Biochemist: The target is a DUF3224 domain-containing protein from Spirosoma: MKATAQRIYKSWKEDAYDELDGAPKLTQSRVRNTFVGDIEGESWEEYLMMYRSDDSCSFIGLERIIGKLGERSGSFVVQGIGTYENGMAHASLTIIPGSGTGDLIGIRGQGEYVAPKGQYSTVTLDYEFN

The starting nanobody, numbered sequentially along its chain, is: QVQLVESGGGVVQPGRSLRLSCAASGSISNITLMGWYRQAPGKQRELVASIFTLDGITNYADSVKGRFTISRDNSKNTMYLQMNSLKPEDTAVYYCYAIVMKSSSWSDMSSEDYWGQGTQVTVSS

A model of the two together, with the target as the first chain:
Amino acid sequence: MKATAQRIYKSWKEDAYDELDGAPKLTQSRVRNTFVGDIEGESWEEYLMMYRSDDSCSFIGLERIIGKLGERSGSFVVQGIGTYENGMAHASLTIIPGSGTGDLIGIRGQGEYVAPKGQYSTVTLDYEFN
Amino acid sequence: QVQLVESGGGVVQPGRSLRLSCAASGSISNITLMGWYRQAPGKQRELVASIFTLDGITNYADSVKGRFTISRDNSKNTMYLQMNSLKPEDTAVYYCYAIVMKSSSWSDMSSEDYWGQGTQVTVSS
Repeated sequence: MKATAQRIYKSWKEDAYDELDGAPKLTQSRVRNTFVGDIEGESWEEYLMMYRSDDSCSFIGLERIIGKLGERSGSFVVQGIGTYENGMAHASLTIIPGSGTGDLIGIRGQGEYVAPKGQYSTVTLDYEFN
Repeated sequence: QVQLVESGGGVVQPGRSLRLSCAASGSISNITLMGWYRQAPGKQRELVASIFTLDGITNYADSVKGRFTISRDNSKNTMYLQMNSLKPEDTAVYYCYAIVMKSSSWSDMSSEDYWGQGTQVTVSS
């Protein structure tokens, strides 16, 4: 099964947690989102970020999505690993096995997102059920 | 700030059509998404249709797919909802809705929601 949705950033709070002089900055980002499309709902993200510069970072995190995926309602968790470079964020996504609830019990799969600077993300998932 | 004003609601018989309009004014250049929600008595407000202003991507609730069409006239800053083959279960107050994204850096992003006052659509014999 395939899903495409847009992820609109509702709020973003980012705090540095590592203060080693002369080293790339490490931060934690807490992000709330709204999904529109084949995914309809809301999400919370917790991401760890490493900045090579203001315009270059690598990140890893978890996102709990709550709402509707296709015709199924529930929640699931996605792991994201990606980079922000040259005005574009790009991430590989994994649906974490065992994270599904409600009509999404047994969900698994993978996907990606792309997000131009200052714009909503486009998220694609390829998913199945046990 | 963004102000949204709906029009075009009314009372119609089942199987007929209506066209809703939403005029946007104020700081409209930053609108990212426009759409329609509806709320029937005793029910929660639900998304009906939405359209992204940048690329025109549309989304529809399953209950209205094939019957309703959302569109936007950028020159008039007006969004439309064409509602065909209306059913009694389409009876609701329809609200125009907009999302404005704010961004000052790659990670300094947020958004605000704006709502119209609503327009009544009643489908009955």

Structural biologist: All structures and binding effects here are computed predictions, so experiments might show something different.

Biochemist: What does S50→F + S110→Y do to the starting nanobody?

Structural biologist: Predicted affinity falls sharply. In CDR2, F50 rests against target Q6 and V36, where serine only grazes V36. In CDR3, Y110 leans on target S11, replacing faint contacts along that strand. The pose shifts and binder F52 and N59 lose target V36, suggesting that the added bulk fits poorly, though neither substitution is isolated.

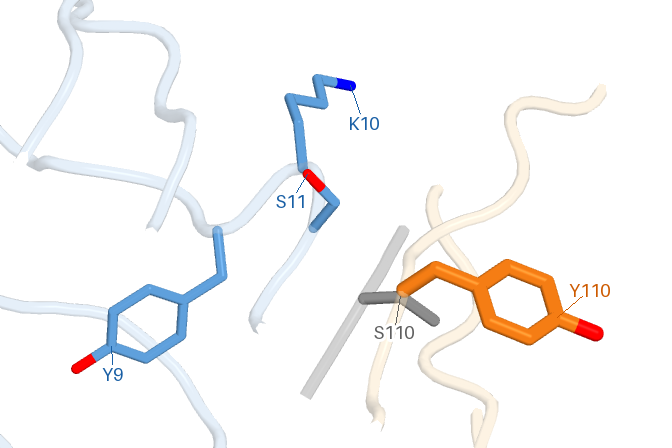
Binder S110→Y beside target Y9, K10 and S11, with the old side chain gray, the new one orange and target residues blue. Here and below, any dashes link polar atoms that lie close in one sampled model; only those that persist from model to model count as bonds in the text.

Biochemist: What about M109→P in CDR3?

Structural biologist: It brings a large fall in predicted affinity. Methionine touches target Y9, W12 and G118, and its backbone hydrogen-bonds to that of W12. Proline keeps the aromatic neighbours but loses G118 and the bond, plausibly because it has no backbone NH and restricts the loop's shape.

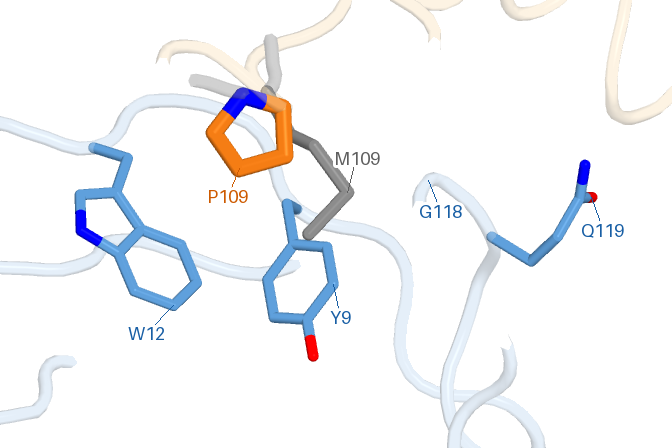
Binder M109→P with target Y9, W12, G118 and Q119.

Biochemist: And I99→Y, in the same loop?

Structural biologist: Predicted affinity falls. Tyrosine preserves isoleucine's contact with target I8 and adds a hydrogen bond to the target Y9 backbone. Other contacts come and go around it, without clearly explaining the decline.

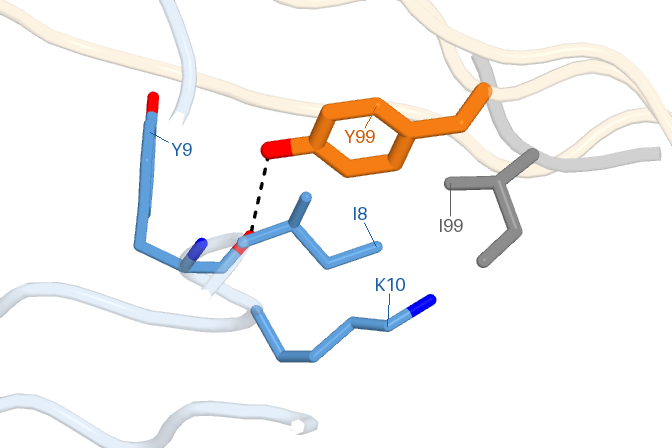
Binder I99→Y with target I8, Y9 and K10.

Biochemist: How does the L54→W + S103→K mutant fare?

Structural biologist: Its predicted affinity falls steeply. In CDR2, tryptophan meets target P116, whereas leucine skims Q119 and Y120. In CDR3, lysine finds no steady partner, whereas serine brushes target G118. Binder F52 also loses target V36, so the larger residues may disturb their neighbours.

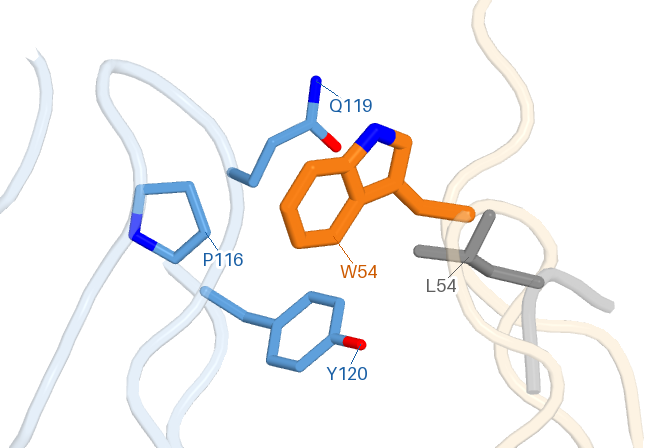
Binder L54→W with target P116, Q119 and Y120.

Biochemist: What happens with W106→M in CDR3?

Structural biologist: Predicted affinity falls. Tryptophan nestles among target W12, M49, Y51, C57 and Y84, and hydrogen-bonds to Y51. Methionine retains only W12 and Y84. This largely hydrophobic pocket seems to suit a broad ring with a hydrogen-bond donor better than a slim, flexible chain.

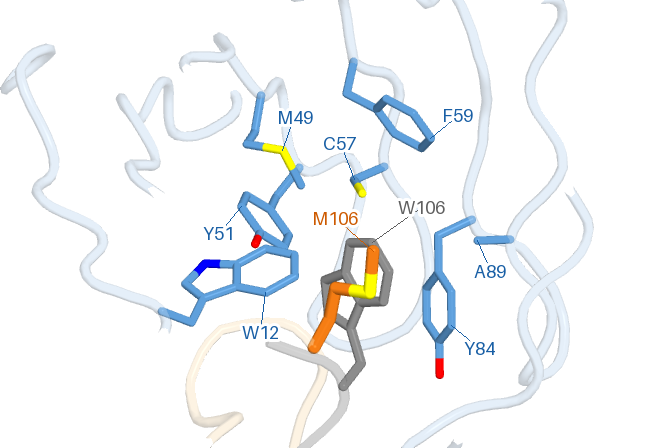
Binder W106→M with target W12, M49, Y51, C57, F59, Y84 and A89.

Biochemist: And next door, S107→G?

Structural biologist: Predicted affinity rises, making this mutant the current lead. Serine hydrogen-bonds to target W12 and E14, while glycine hardly reaches either. Elsewhere, some contacts disappear, but binder L54 gains target Q119 and binder S104 gains target G118. Glycine's backbone freedom may let the loop settle better, though the contacts alone don't establish that.

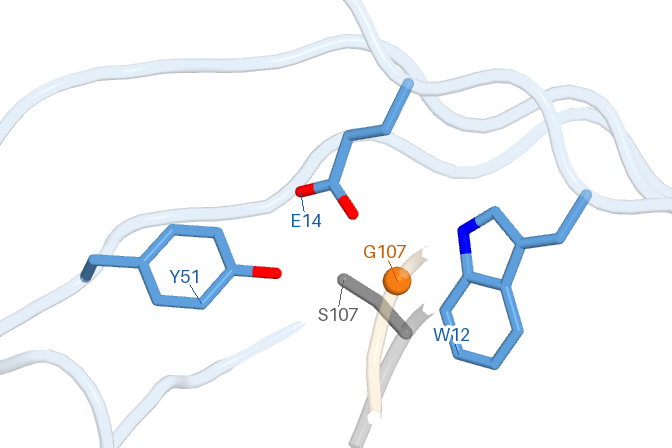
Binder S107→G with target W12, E14 and Y51.

Biochemist: With G107 carried forward, what does F52→Y + S111→P do?

Structural biologist: Predicted affinity falls greatly, and no reliable binding arrangement emerges. In the current lead, F52 in CDR2 lies against target Q6, I8 and Y120, while S111 in CDR3 hydrogen-bonds to target Y9 and K10. Tyrosine adds a hydroxyl to accommodate, and proline removes both a hydroxyl and a backbone NH. Either could be responsible.

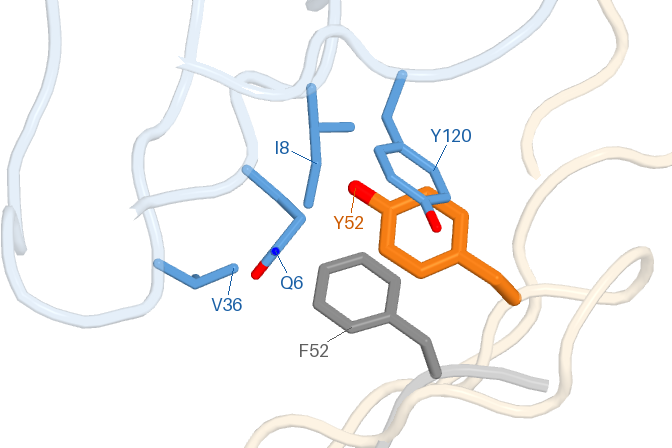
Binder F52→Y with target Q6, I8, V36 and Y120.

Biochemist: What comes of L33→I + S111→G?

Structural biologist: Predicted affinity falls. In CDR1, isoleucine keeps leucine's contact with target I8 and adds V36. G111 pairs with the backbone of target Y9 and K10 but lacks serine's side-chain hydrogen bonds. The missing hydroxyl is a plausible cause, although the substitutions can't be separated.

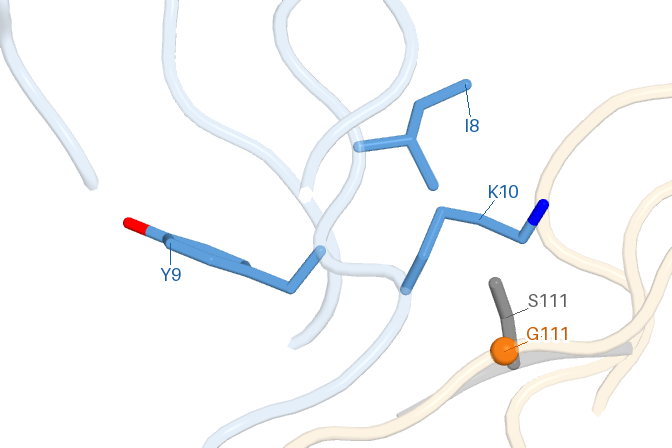
Binder S111→G with target I8, Y9 and K10.

Biochemist: How about S111→Y alone?

Structural biologist: The fall in predicted affinity is large. Tyrosine lies against target I8 and K10, but serine's hydrogen bonds to Y9 and K10 vanish, including the backbone pairing. The ring probably keeps the binder from closely approaching this strand.

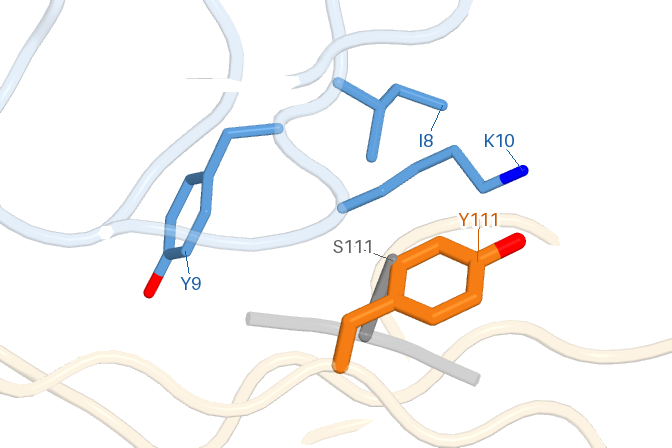
Binder S111→Y with target I8, Y9 and K10.

Biochemist: What about S104→W + G107→F, both in CDR3?

Structural biologist: Predicted affinity falls far below the current lead's. W104 still touches target G118 but loses serine's backbone hydrogen bond to it. F107, replacing a glycine with little contact, reaches target Y51, while binder W106 loses Y51 and M49. The new bulk may be displacing W106 within its pocket.

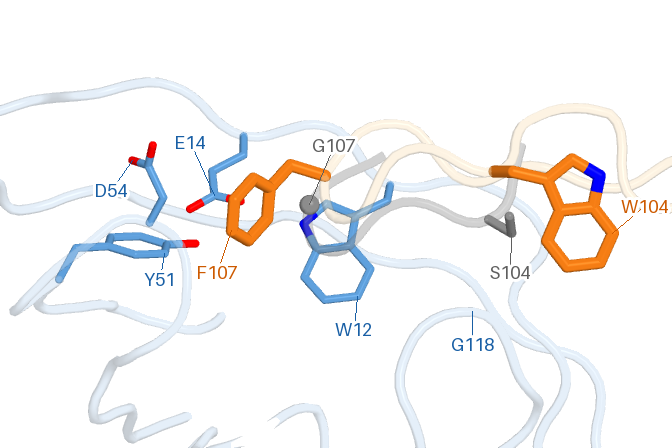
Binder S104→W + G107→F with target W12, E14, Y51, D54 and G118.

Biochemist: And I99→D + S104→P, also in CDR3?

Structural biologist: Predicted affinity rises, and this mutant becomes the current lead. D99 trades isoleucine's hydrophobic contact with target I8 for a salt bridge to the positively charged K10. P104 has less contact with target G118 than serine does, but keeps the backbone hydrogen bond. Charge pairing, a stiffer loop or both could account for the gain.

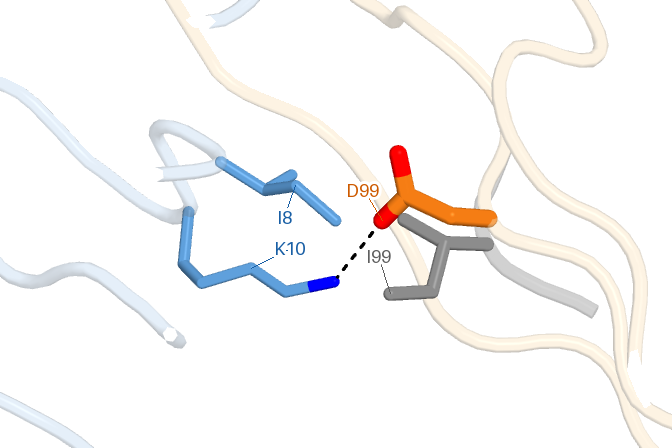
Binder I99→D with target I8 and K10.

Biochemist: On that background, what does F52→R do?

Structural biologist: Predicted affinity falls sharply. Phenylalanine sits among target Q6, I8, V36 and Y120, whereas the arginine mutant can't be placed reliably enough to assign contacts. A flexible, charged side chain presumably suits this mostly nonpolar patch poorly.

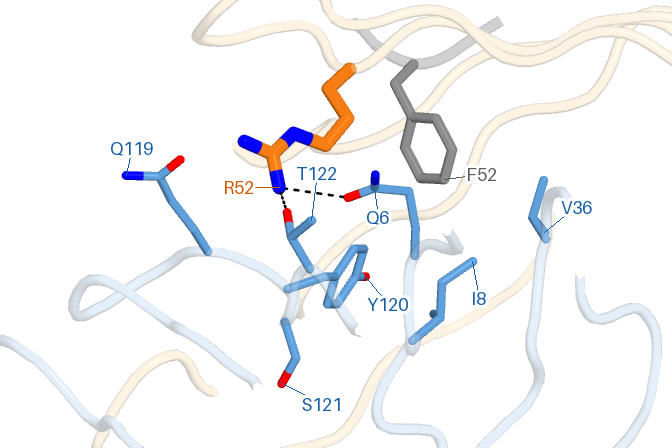
Binder F52→R with target residues including Q6, I8, V36 and Y120.

Biochemist: How does N59→R + Y97→F compare?

Structural biologist: Here predicted affinity falls. In CDR2, arginine keeps asparagine's contact with target V36, reaches G37 and hydrogen-bonds to Q6. At the base of CDR3, phenylalanine loses tyrosine's glancing contact with target K10. With more apparently gained than lost, the contacts leave this result unexplained.

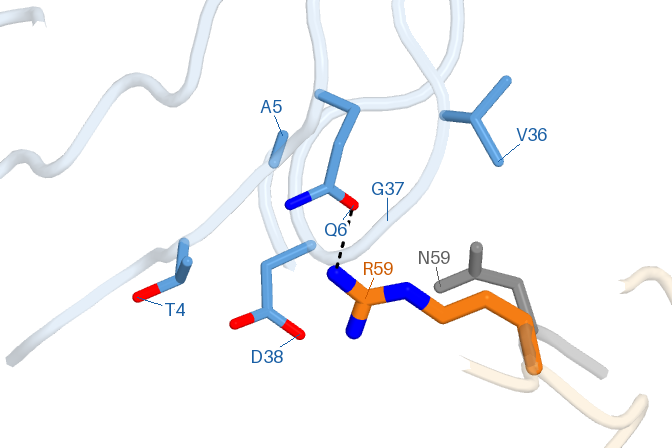
Binder N59→R with target residues including Q6, V36 and G37.

Biochemist: What is the effect of S111→D?

Structural biologist: There is a steep fall in predicted affinity. Aspartate touches target I8 and keeps the backbone pairing with Y9, but loses the pairing with K10 and serine's side-chain hydrogen bonds. No salt bridge replaces them, suggesting that hydrogen-bond geometry matters more here than charge.

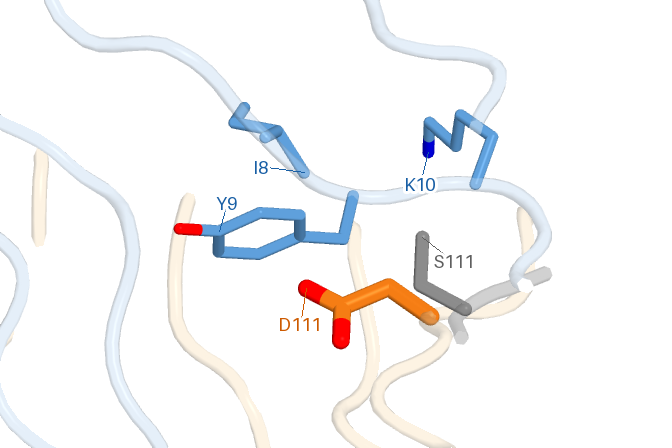
Binder S111→D with target I8, Y9 and K10.

Biochemist: And W106→V?

Structural biologist: Predicted affinity falls greatly. In the current lead, tryptophan contacts target W12, M49, Y51, C57, F59, Y84 and A89, and hydrogen-bonds to Y51. The mutant has no dependable bound structure, probably because valine is too short to fill the pocket and cannot supply that bond.

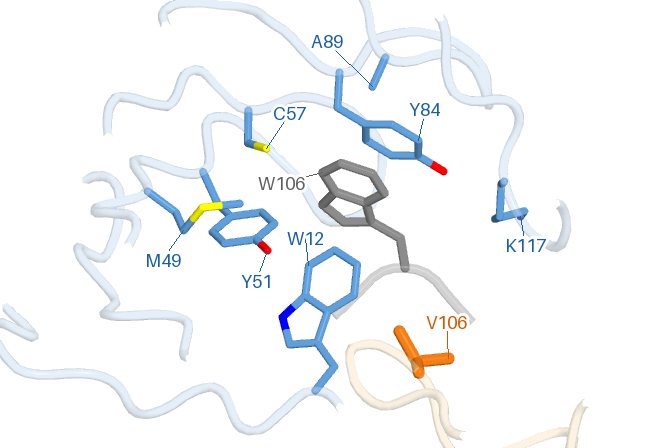
Binder W106→V, laid onto the earlier design's pose, with target W12, M49, Y51, C57, Y84, A89 and K117.

Biochemist: Which design comes out best overall?

Structural biologist: The one carrying I99→D + S104→P + S107→G, with higher predicted affinity than the start and a confidently modelled interface: QVQLVESGGGVVQPGRSLRLSCAASGSISNITLMGWYRQAPGKQRELVASIFTLDGITNYADSVKGRFTISRDNSKNTMYLQMNSLKPEDTAVYYCYADVMKSPSWGDMSSEDYWGQGTQVTVSS

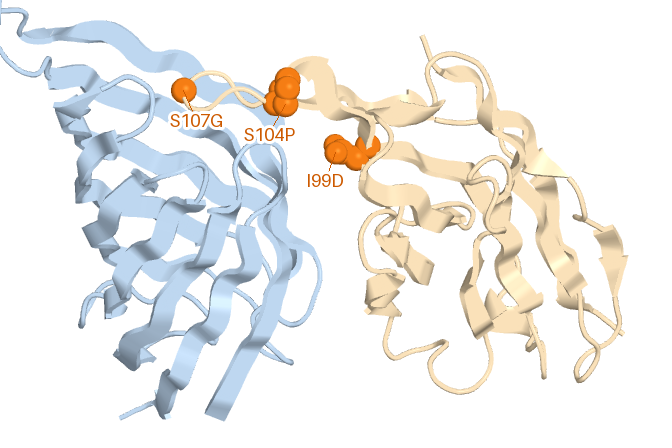
The whole final complex, with the target pale blue, the binder pale orange and side chains that differ from the start as orange spheres.

Biochemist: So what does this target want from a binder?

Structural biologist: The predictions favor tryptophan at binder position 106, filling the pocket around target W12, Y51 and Y84, and phenylalanine at 52, covering target Q6, I8, V36 and Y120. Along the target's Y9 to W12 strand, they favor methionine at binder 109 and a small, hydrogen-bonding serine at 111. Glycine is preferred at 107. Aspartate at 99 and proline at 104 are supported as a pair, with binder D99 joining D113 in salt bridges to target K10.

They argue against shrinking binder W106, or placing arginine at 52, proline at 109, or tyrosine or aspartate at 111. Paired substitutions that add bulk at 50 and 110, 54 and 103, or 104 and 107 also fare poorly. Preserving the aromatic anchors and the hydrogen bonds along the target strand appears to matter more than adding contacts.